Interviewer: The target is a YmaF family protein from Bacillales: MRDNHYHDIEYIWWDNRVVAVHKHSFSTQTSVNDGHQHVVQGTTKDTVQGLDQHVHSFEGQTTFDDGHVHYFRGWTGPPIVIPNRGHYHEFAGMTSYNDGHTHSFKGATSILKAPGGVNI

The starting design is this minibinder: QLFNFSEKEKEKILKSFLKQRGYYVNFLKDLNEDEEYIKYFIKKVKEIKSADDLMDLIKDIEEKRENGEYSPKFLSDIMNFKNGLIYIMEDVQ

Structure prediction before any mutation:
């Protein structure tokens, strides 16, 4: 019989200076331009560690609305910690110029829960 | 130079940008942190009179990033803004 309780535990990052590689999901609506809007949604790329804080890149294609799509790529901001729940990131950007216009978007990623209540 | 456009392409780039300039300005107005850079880049966007000015703005954004001038939050936002400017030029190619 395996005892797994110490493998599930607070051994990770007791030092807290290194963030484990992870991803977030996101979904947000663009601004209304040219009489319509799209959804910017997807999953970020893996954690990229900066000097003091980590970020994620993201890219994708919007939903098909008003007969077209747009493309997007960008970076999230640094982590926003929610005590006892985990963290998320905010982001803002512009879509590709398609069909004679662009859209702006802004939003927040999903909250990644910290195992055992440890904040990252 | 990272971009090499004909005069016709430059005219199209400028026309497309000017049609959308208000959205770029509004994006910058909604940013937080580094307020002096927000004001600076809004002014630069409003002063664009050619595709060359647009390309110079992109270079300016990159040079400031390379020099470490932005806060972490503004860094991501202004890089995403830069992508928005680049998209106008990519559409012409």
């Amino acid at each position: 019989m395996r005892d797994n309780h110490y493998h599930d535990i607070e051994y990770i990052w007791w030092d807290n200076r290194v963030v484990a590689v992870h991803k977030h999901s996101f979904s947000t609506q663009t601004s209304v331009n040219d009489g319509h809007q799209h959804v910017v949604q997807g999953t970020t790329k893996d954690t990229v560690q900066g000097l003091d804080q980590h970020v994620h890149s993201f890219e994708g294609q919007t939903t098909f609305d008003d007969g077209h799509v747009h493309y997007f790529r960008g970076w999230t901001g640094p982590p926003i910690v929610i005590p006892n729940r985990g963290h998320y990131h905010e982001f803002a950007g512009m879509t590709s110029y398609n069909d004679g216009h662009t859209h702006s978007f802004k939003g927040a990623t999903s909250i990644l829960k910290a195992p055992g209540g440890v904040n990252i | 130079q990272l971009f090499n456009f004909s005069e016709k392409e430059k005219e199209k780039i400028l026309k497309s940008f000017l049609k959308q300039r208000g959205y770029y300005v509004n994006f910058l107005k909604d940013l937080n942190e580094d307020e002096e850079y927000i004001k600076y880049f809004i002014k630069k966007v409003k002063e664009i009179k050619s595709a060359d000015d647009l390309m110079d703005l992109i270079k300016d954004i990159e040079e400031k990033r390379e020099n470490g001038e932005y806060s972490p939050k503004f860094l991501s936002d202004i890089m995403n803004f830069k992508n928005g400017l680049i998209y106008i030029m990519e559409d012409v190619q």

How does it sit?

Designer: On helices 1 and 4. In helix 1, Ser16, Gln20, Tyr23, Tyr24 and Phe27 meet the target around Asn33, Met94, Tyr97 and Thr102. In helix 4, Ser76, Asn80, Asn83 and Tyr87 hydrogen-bond to target backbone, and Glu90 forms a salt bridge with target Arg73. All structures and binding effects here are computed predictions, not measurements. This design is our initial template.

Interviewer: What do Tyr24Asn and Tyr87Trp do to it?

Designer: They bring a large predicted loss, with no reliable binding arrangement. Asparagine probably cannot replace the ring against target Met94 and Thr102, and tryptophan lacks tyrosine's hydroxyl. Either could matter.

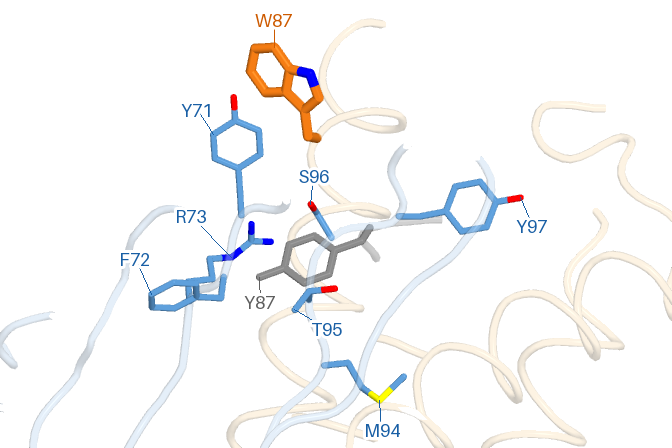
Tyr87Trp overlaid on the earlier pose near target Arg73 and Ser96, with the old side chain gray, the new orange and the target blue. The close-ups each come from a single predicted structure, whose polar contacts are dashed; the discussion ignores those that don't recur across predictions.

Interviewer: And Gln20His with Tyr24Asn?

Designer: Another large predicted loss, and the placement is uncertain. Besides removing the Tyr24 ring, this replaces the glutamine that bonds to target Thr102's backbone, a link rigid histidine may not reproduce.

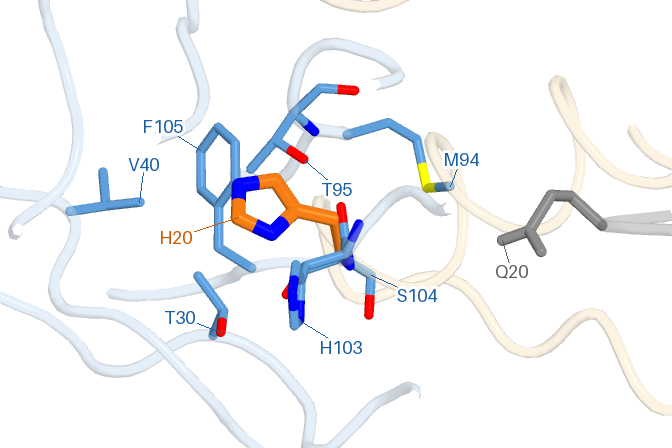
Gln20His overlaid on the earlier pose, with target Met94, His103 and Ser104.

Interviewer: What about Tyr24Lys, Pro72Glu, Tyr87Arg and Ile88Lys?

Designer: The predicted loss is large, with no dependable pose. Pro72 is peripheral, but the other mutations put positive charges against target Met94, Arg73 and Tyr97, plausibly spoiling the packing and repelling that arginine.

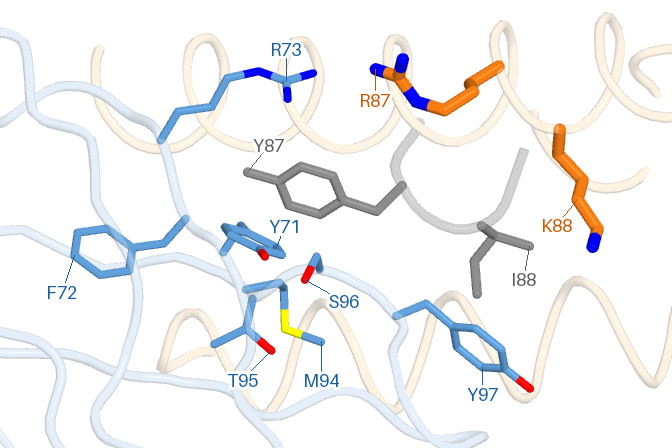
Tyr87Arg and Ile88Lys overlaid on the earlier pose near target Arg73 and Tyr97.

Interviewer: Lys19Met, Tyr23Leu, Asn83Ser and Glu90Gln?

Designer: These also give a large predicted loss and an unresolved placement. Glutamine cannot keep the salt bridge to target Arg73, and serine may fall short of its backbone. The helix 1 mutations, beside target Gly100 and Asn33, could contribute too.

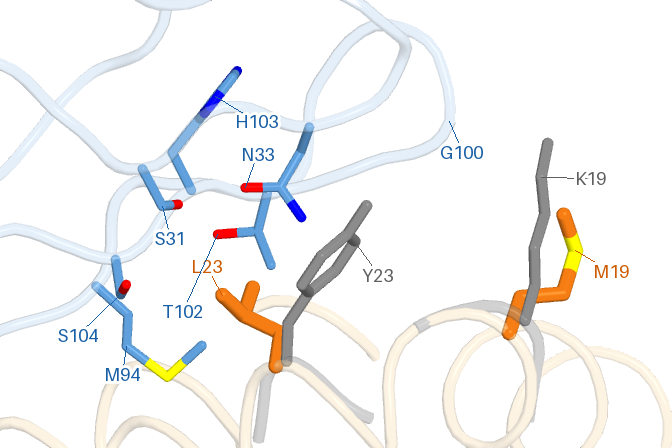
Tyr23Leu and Lys19Met with target Asn33, Gly100 and Thr102.

Interviewer: How do Lys19Leu and Glu90Asp fare?

Designer: With a large predicted loss, and no clear docking. Lys19 only grazes target Gly100. Aspartate keeps the charge but is shorter, so reach to target Arg73 may matter, though the pair cannot be separated.

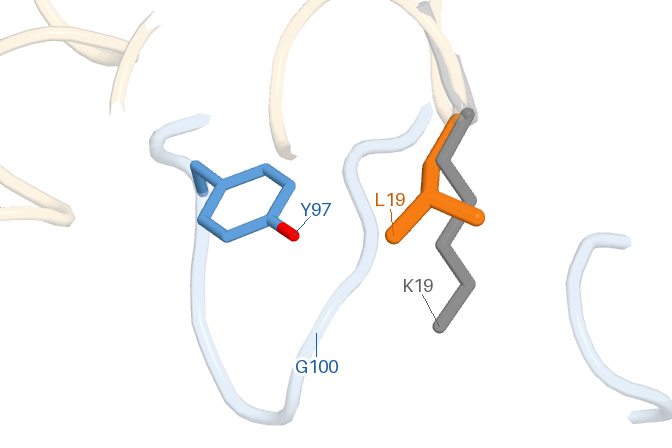
Lys19Leu overlaid on the earlier pose near target Tyr97 and Gly100.

Interviewer: Gln20Glu with Tyr23Met?

Designer: That is a predicted gain, and it becomes the template. Glu20 trades the bond to target Thr102's backbone for one to Asn33. Where tyrosine rests only on target Asn33, methionine also reaches Met94, Thr102 and His103, perhaps through its flexibility. Binder Lys19 now bonds to target Gly100's backbone.

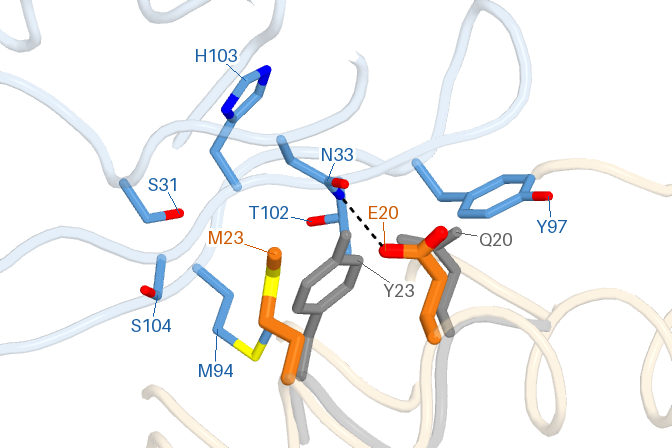
Gln20Glu and Tyr23Met among target Asn33, Met94, Thr102 and His103.

Interviewer: Then Asp30Asn, Ser76Ala, Asn80Pro and Asp91Gln?

Designer: A large predicted loss, in a different pose. Positions 76 and 80 lose their hydrogen bonds to target backbone, and proline probably distorts helix 4. Gln91 finds target Tyr97's backbone, evidently without compensating, while Asn30 has no lasting contact.

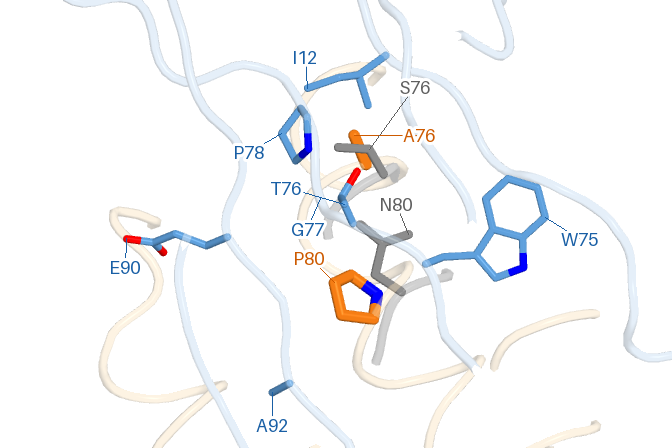
Asn80Pro and Ser76Ala near target Trp75 to Pro78, with the old binder overlaid on the new pose.

Interviewer: What of Val25Ile, Glu36Pro, Ser71Lys and Asp77Tyr?

Designer: They yield a predicted gain and enter the template. Only position 77 touches the target. Aspartate merely brushes Phe91 and Ala92 there, whereas tyrosine lies against both and Gly77, and bonds to target Glu90's backbone. That is the likeliest explanation, though not isolated. Binder Ser76 shifts its bond to target Thr76, and binder Lys73 leaves target Pro78.

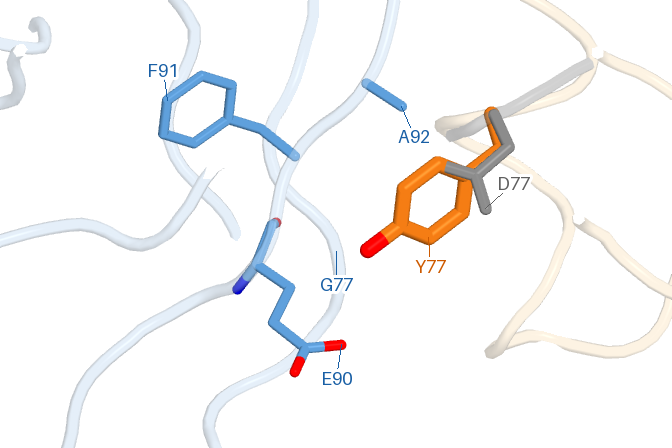
Asp77Tyr with target Gly77, Glu90, Phe91 and Ala92.

Interviewer: Suppose we make Tyr77Asp and Tyr87Trp.

Designer: We get a predicted loss, so both tyrosines stay. Asp77 bonds to target Ala92's backbone but gives up the ring's packing. Trp87 reaches target Tyr71, yet loses the bond to Arg73's backbone.

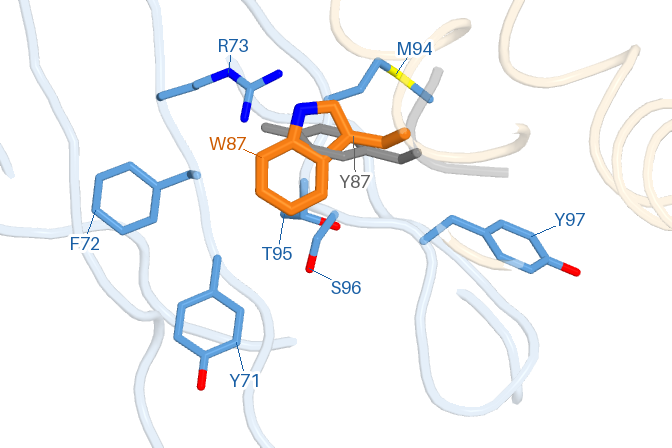
Tyr87Trp beside target Tyr71, Arg73 and Ser96.

Interviewer: Glu20His, Met23Val and Tyr24Leu?

Designer: Together, a large predicted loss. His20 bonds to target Gly100's backbone instead of Asn33, and short valine only skims the surface methionine covers. Leu24 still meets target Met94, but binder Ser16 loses its hold on target Tyr97.

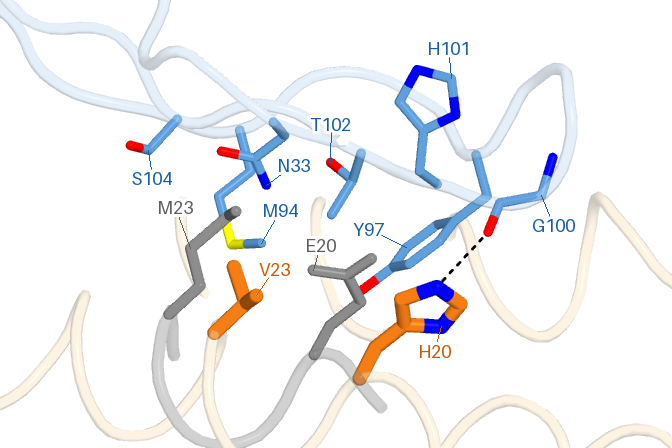
Glu20His and Met23Val near target Asn33, Tyr97 and Gly100.

Interviewer: How about Glu20Asp, Asn80Leu, Phe81Leu and Ile88Val?

Designer: The models give a large predicted loss and cannot place the binder reliably. Leucine cannot make Asn80's bonds to the backbone of target Trp75 and Ala92, and Asp20 may not reach target Asn33. The other mutations shrink hydrophobic side chains, with unknown effect.

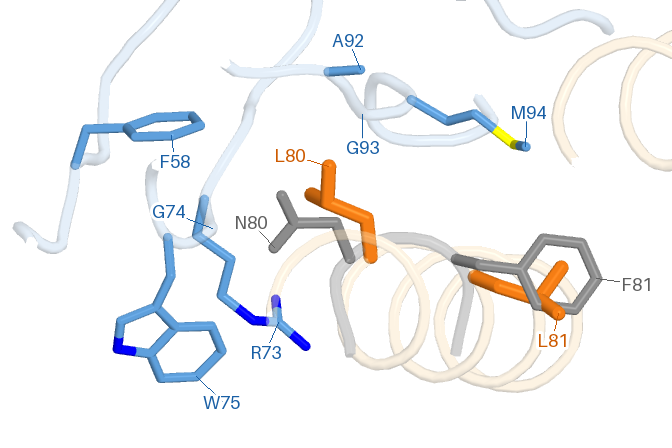
Asn80Leu and Phe81Leu overlaid on the earlier pose near target Trp75, Ala92 and Met94.

Interviewer: And Ile13Val, Glu66Asn and Met89Leu?

Designer: A predicted gain makes this the template. None of these positions holds a persistent target contact before or after, so the interface does not explain it. An effect on the binder's own fold is possible.

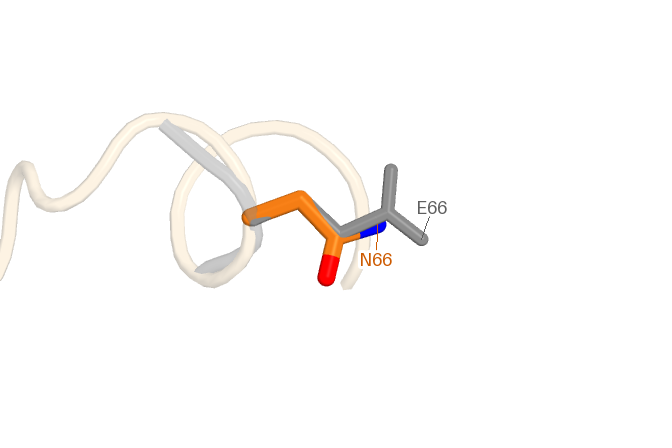
Glu66Asn, with no target residue close enough to draw.

Interviewer: Glu20Lys, Tyr24Phe, Ser76Lys and Tyr77Glu?

Designer: That design shows a large predicted loss and no trustworthy pose. It reverses the charge beside target Asn33, puts a long side chain against target Trp75, and removes the ring covering target Phe91 and Ala92. Any could contribute.

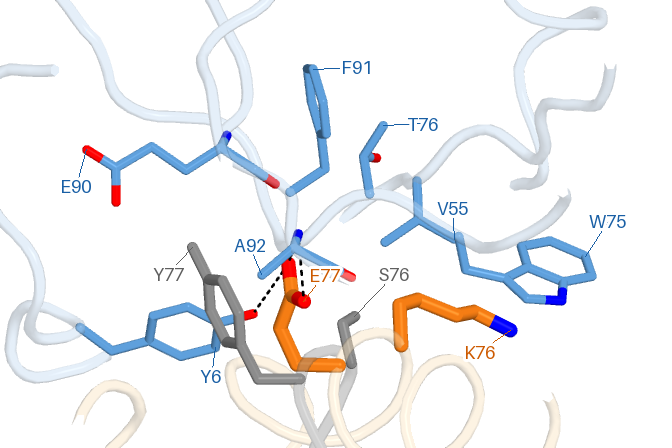
Tyr77Glu and Ser76Lys near target Trp75, Glu90 and Phe91.

Interviewer: What happens with Glu20Arg, Tyr24Phe, Gly84Ala and Tyr87Phe?

Designer: A predicted loss. Arg20 swaps the bond to target Asn33 for a salt bridge with Asp34, and Phe24 and Ala84 both touch target Met94. But Phe87, lacking the hydroxyl, cannot bond to target Arg73's backbone, and binder Lys19 and Phe27 lose contacts with target Gly100 and Met94 respectively.

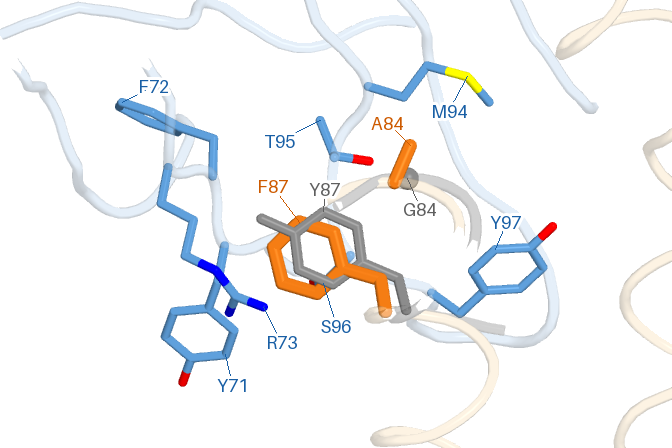
Tyr87Phe and Gly84Ala with target Phe72, Arg73 and Met94.

Interviewer: Met23Gln and Ile88Val?

Designer: Essentially no predicted change, so the template stands. Glutamine exchanges much of methionine's packing for bonds to target Ser31 and the backbone of Thr102 and Ser104, while Val88 still meets target Tyr97. Even new salt bridges, from binder Lys19 and Asp30 to target Asp34 and Lys106, bring no net benefit.

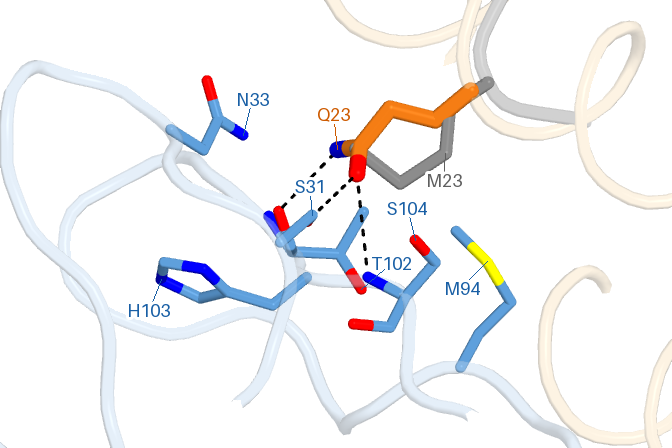
Met23Gln among target Ser31, Thr102 and Ser104.

Interviewer: And Tyr24Ile, Lys64Glu, Phe74Ile and Asn80Ser?

Designer: The result is a large predicted loss. Ser80 keeps the bond to target Ala92 but not Trp75, and binder Tyr77 loses its bond to target Glu90, suggesting that Asn80 helps seat the helix. Ile24 still touches target Met94. Positions 64 and 74 lie off the interface but could affect the fold.

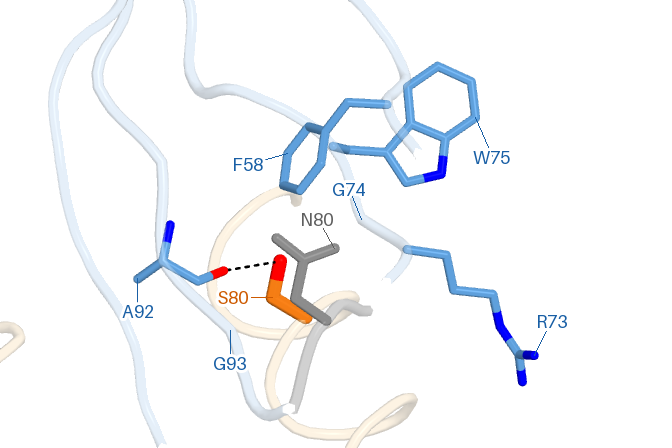
Asn80Ser near target Gly74, Trp75 and Ala92.

Interviewer: Which design comes out best overall?

Designer: The template carrying Ile13Val, Gln20Glu, Tyr23Met, Val25Ile, Glu36Pro, Glu66Asn, Ser71Lys, Asp77Tyr and Met89Leu. It is a large predicted gain over the start, with a confidently modelled interface: QLFNFSEKEKEKVLKSFLKERGMYINFLKDLNEDEPYIKYFIKKVKEIKSADDLMDLIKDIEEKRNNGEYKPKFLSYIMNFKNGLIYILEDVQ

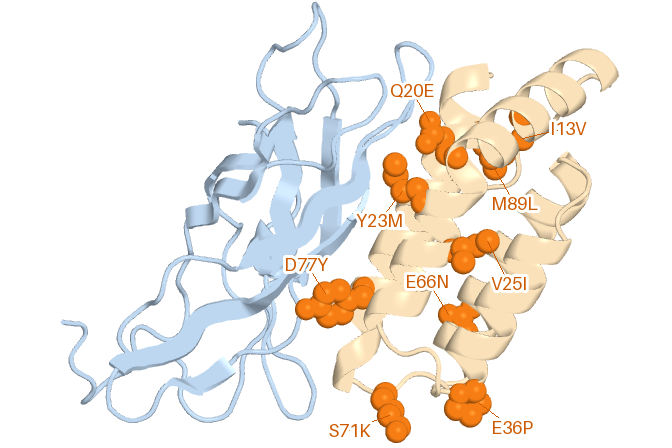
The final complex, target pale blue and binder pale orange, with side chains that differ from the start as orange spheres.

Interviewer: So what does this target want from a binder?

Designer: The predictions favor side chains that both cover its strands and bond to their backbone, though every design combines mutations, so individual preferences are inferred. On helix 4, that means tyrosine at 77 and 87, asparagine at 80, a small polar serine at 76, and glutamate at 90 to reach target Arg73.

On helix 1, they favor glutamate at 20 facing target Asn33, a long flexible methionine or glutamine at 23, and the Tyr24 and Phe27 rings over target Met94. Binder Ser16, Asp91 and a branched hydrophobic residue at 88 surround target Tyr97.

They disfavor proline at 80, shorter side chains at 20, 80 or 90, positive charges at 20, 24, 87 or 88, and rings at 87 that give up the backbone hydrogen bond.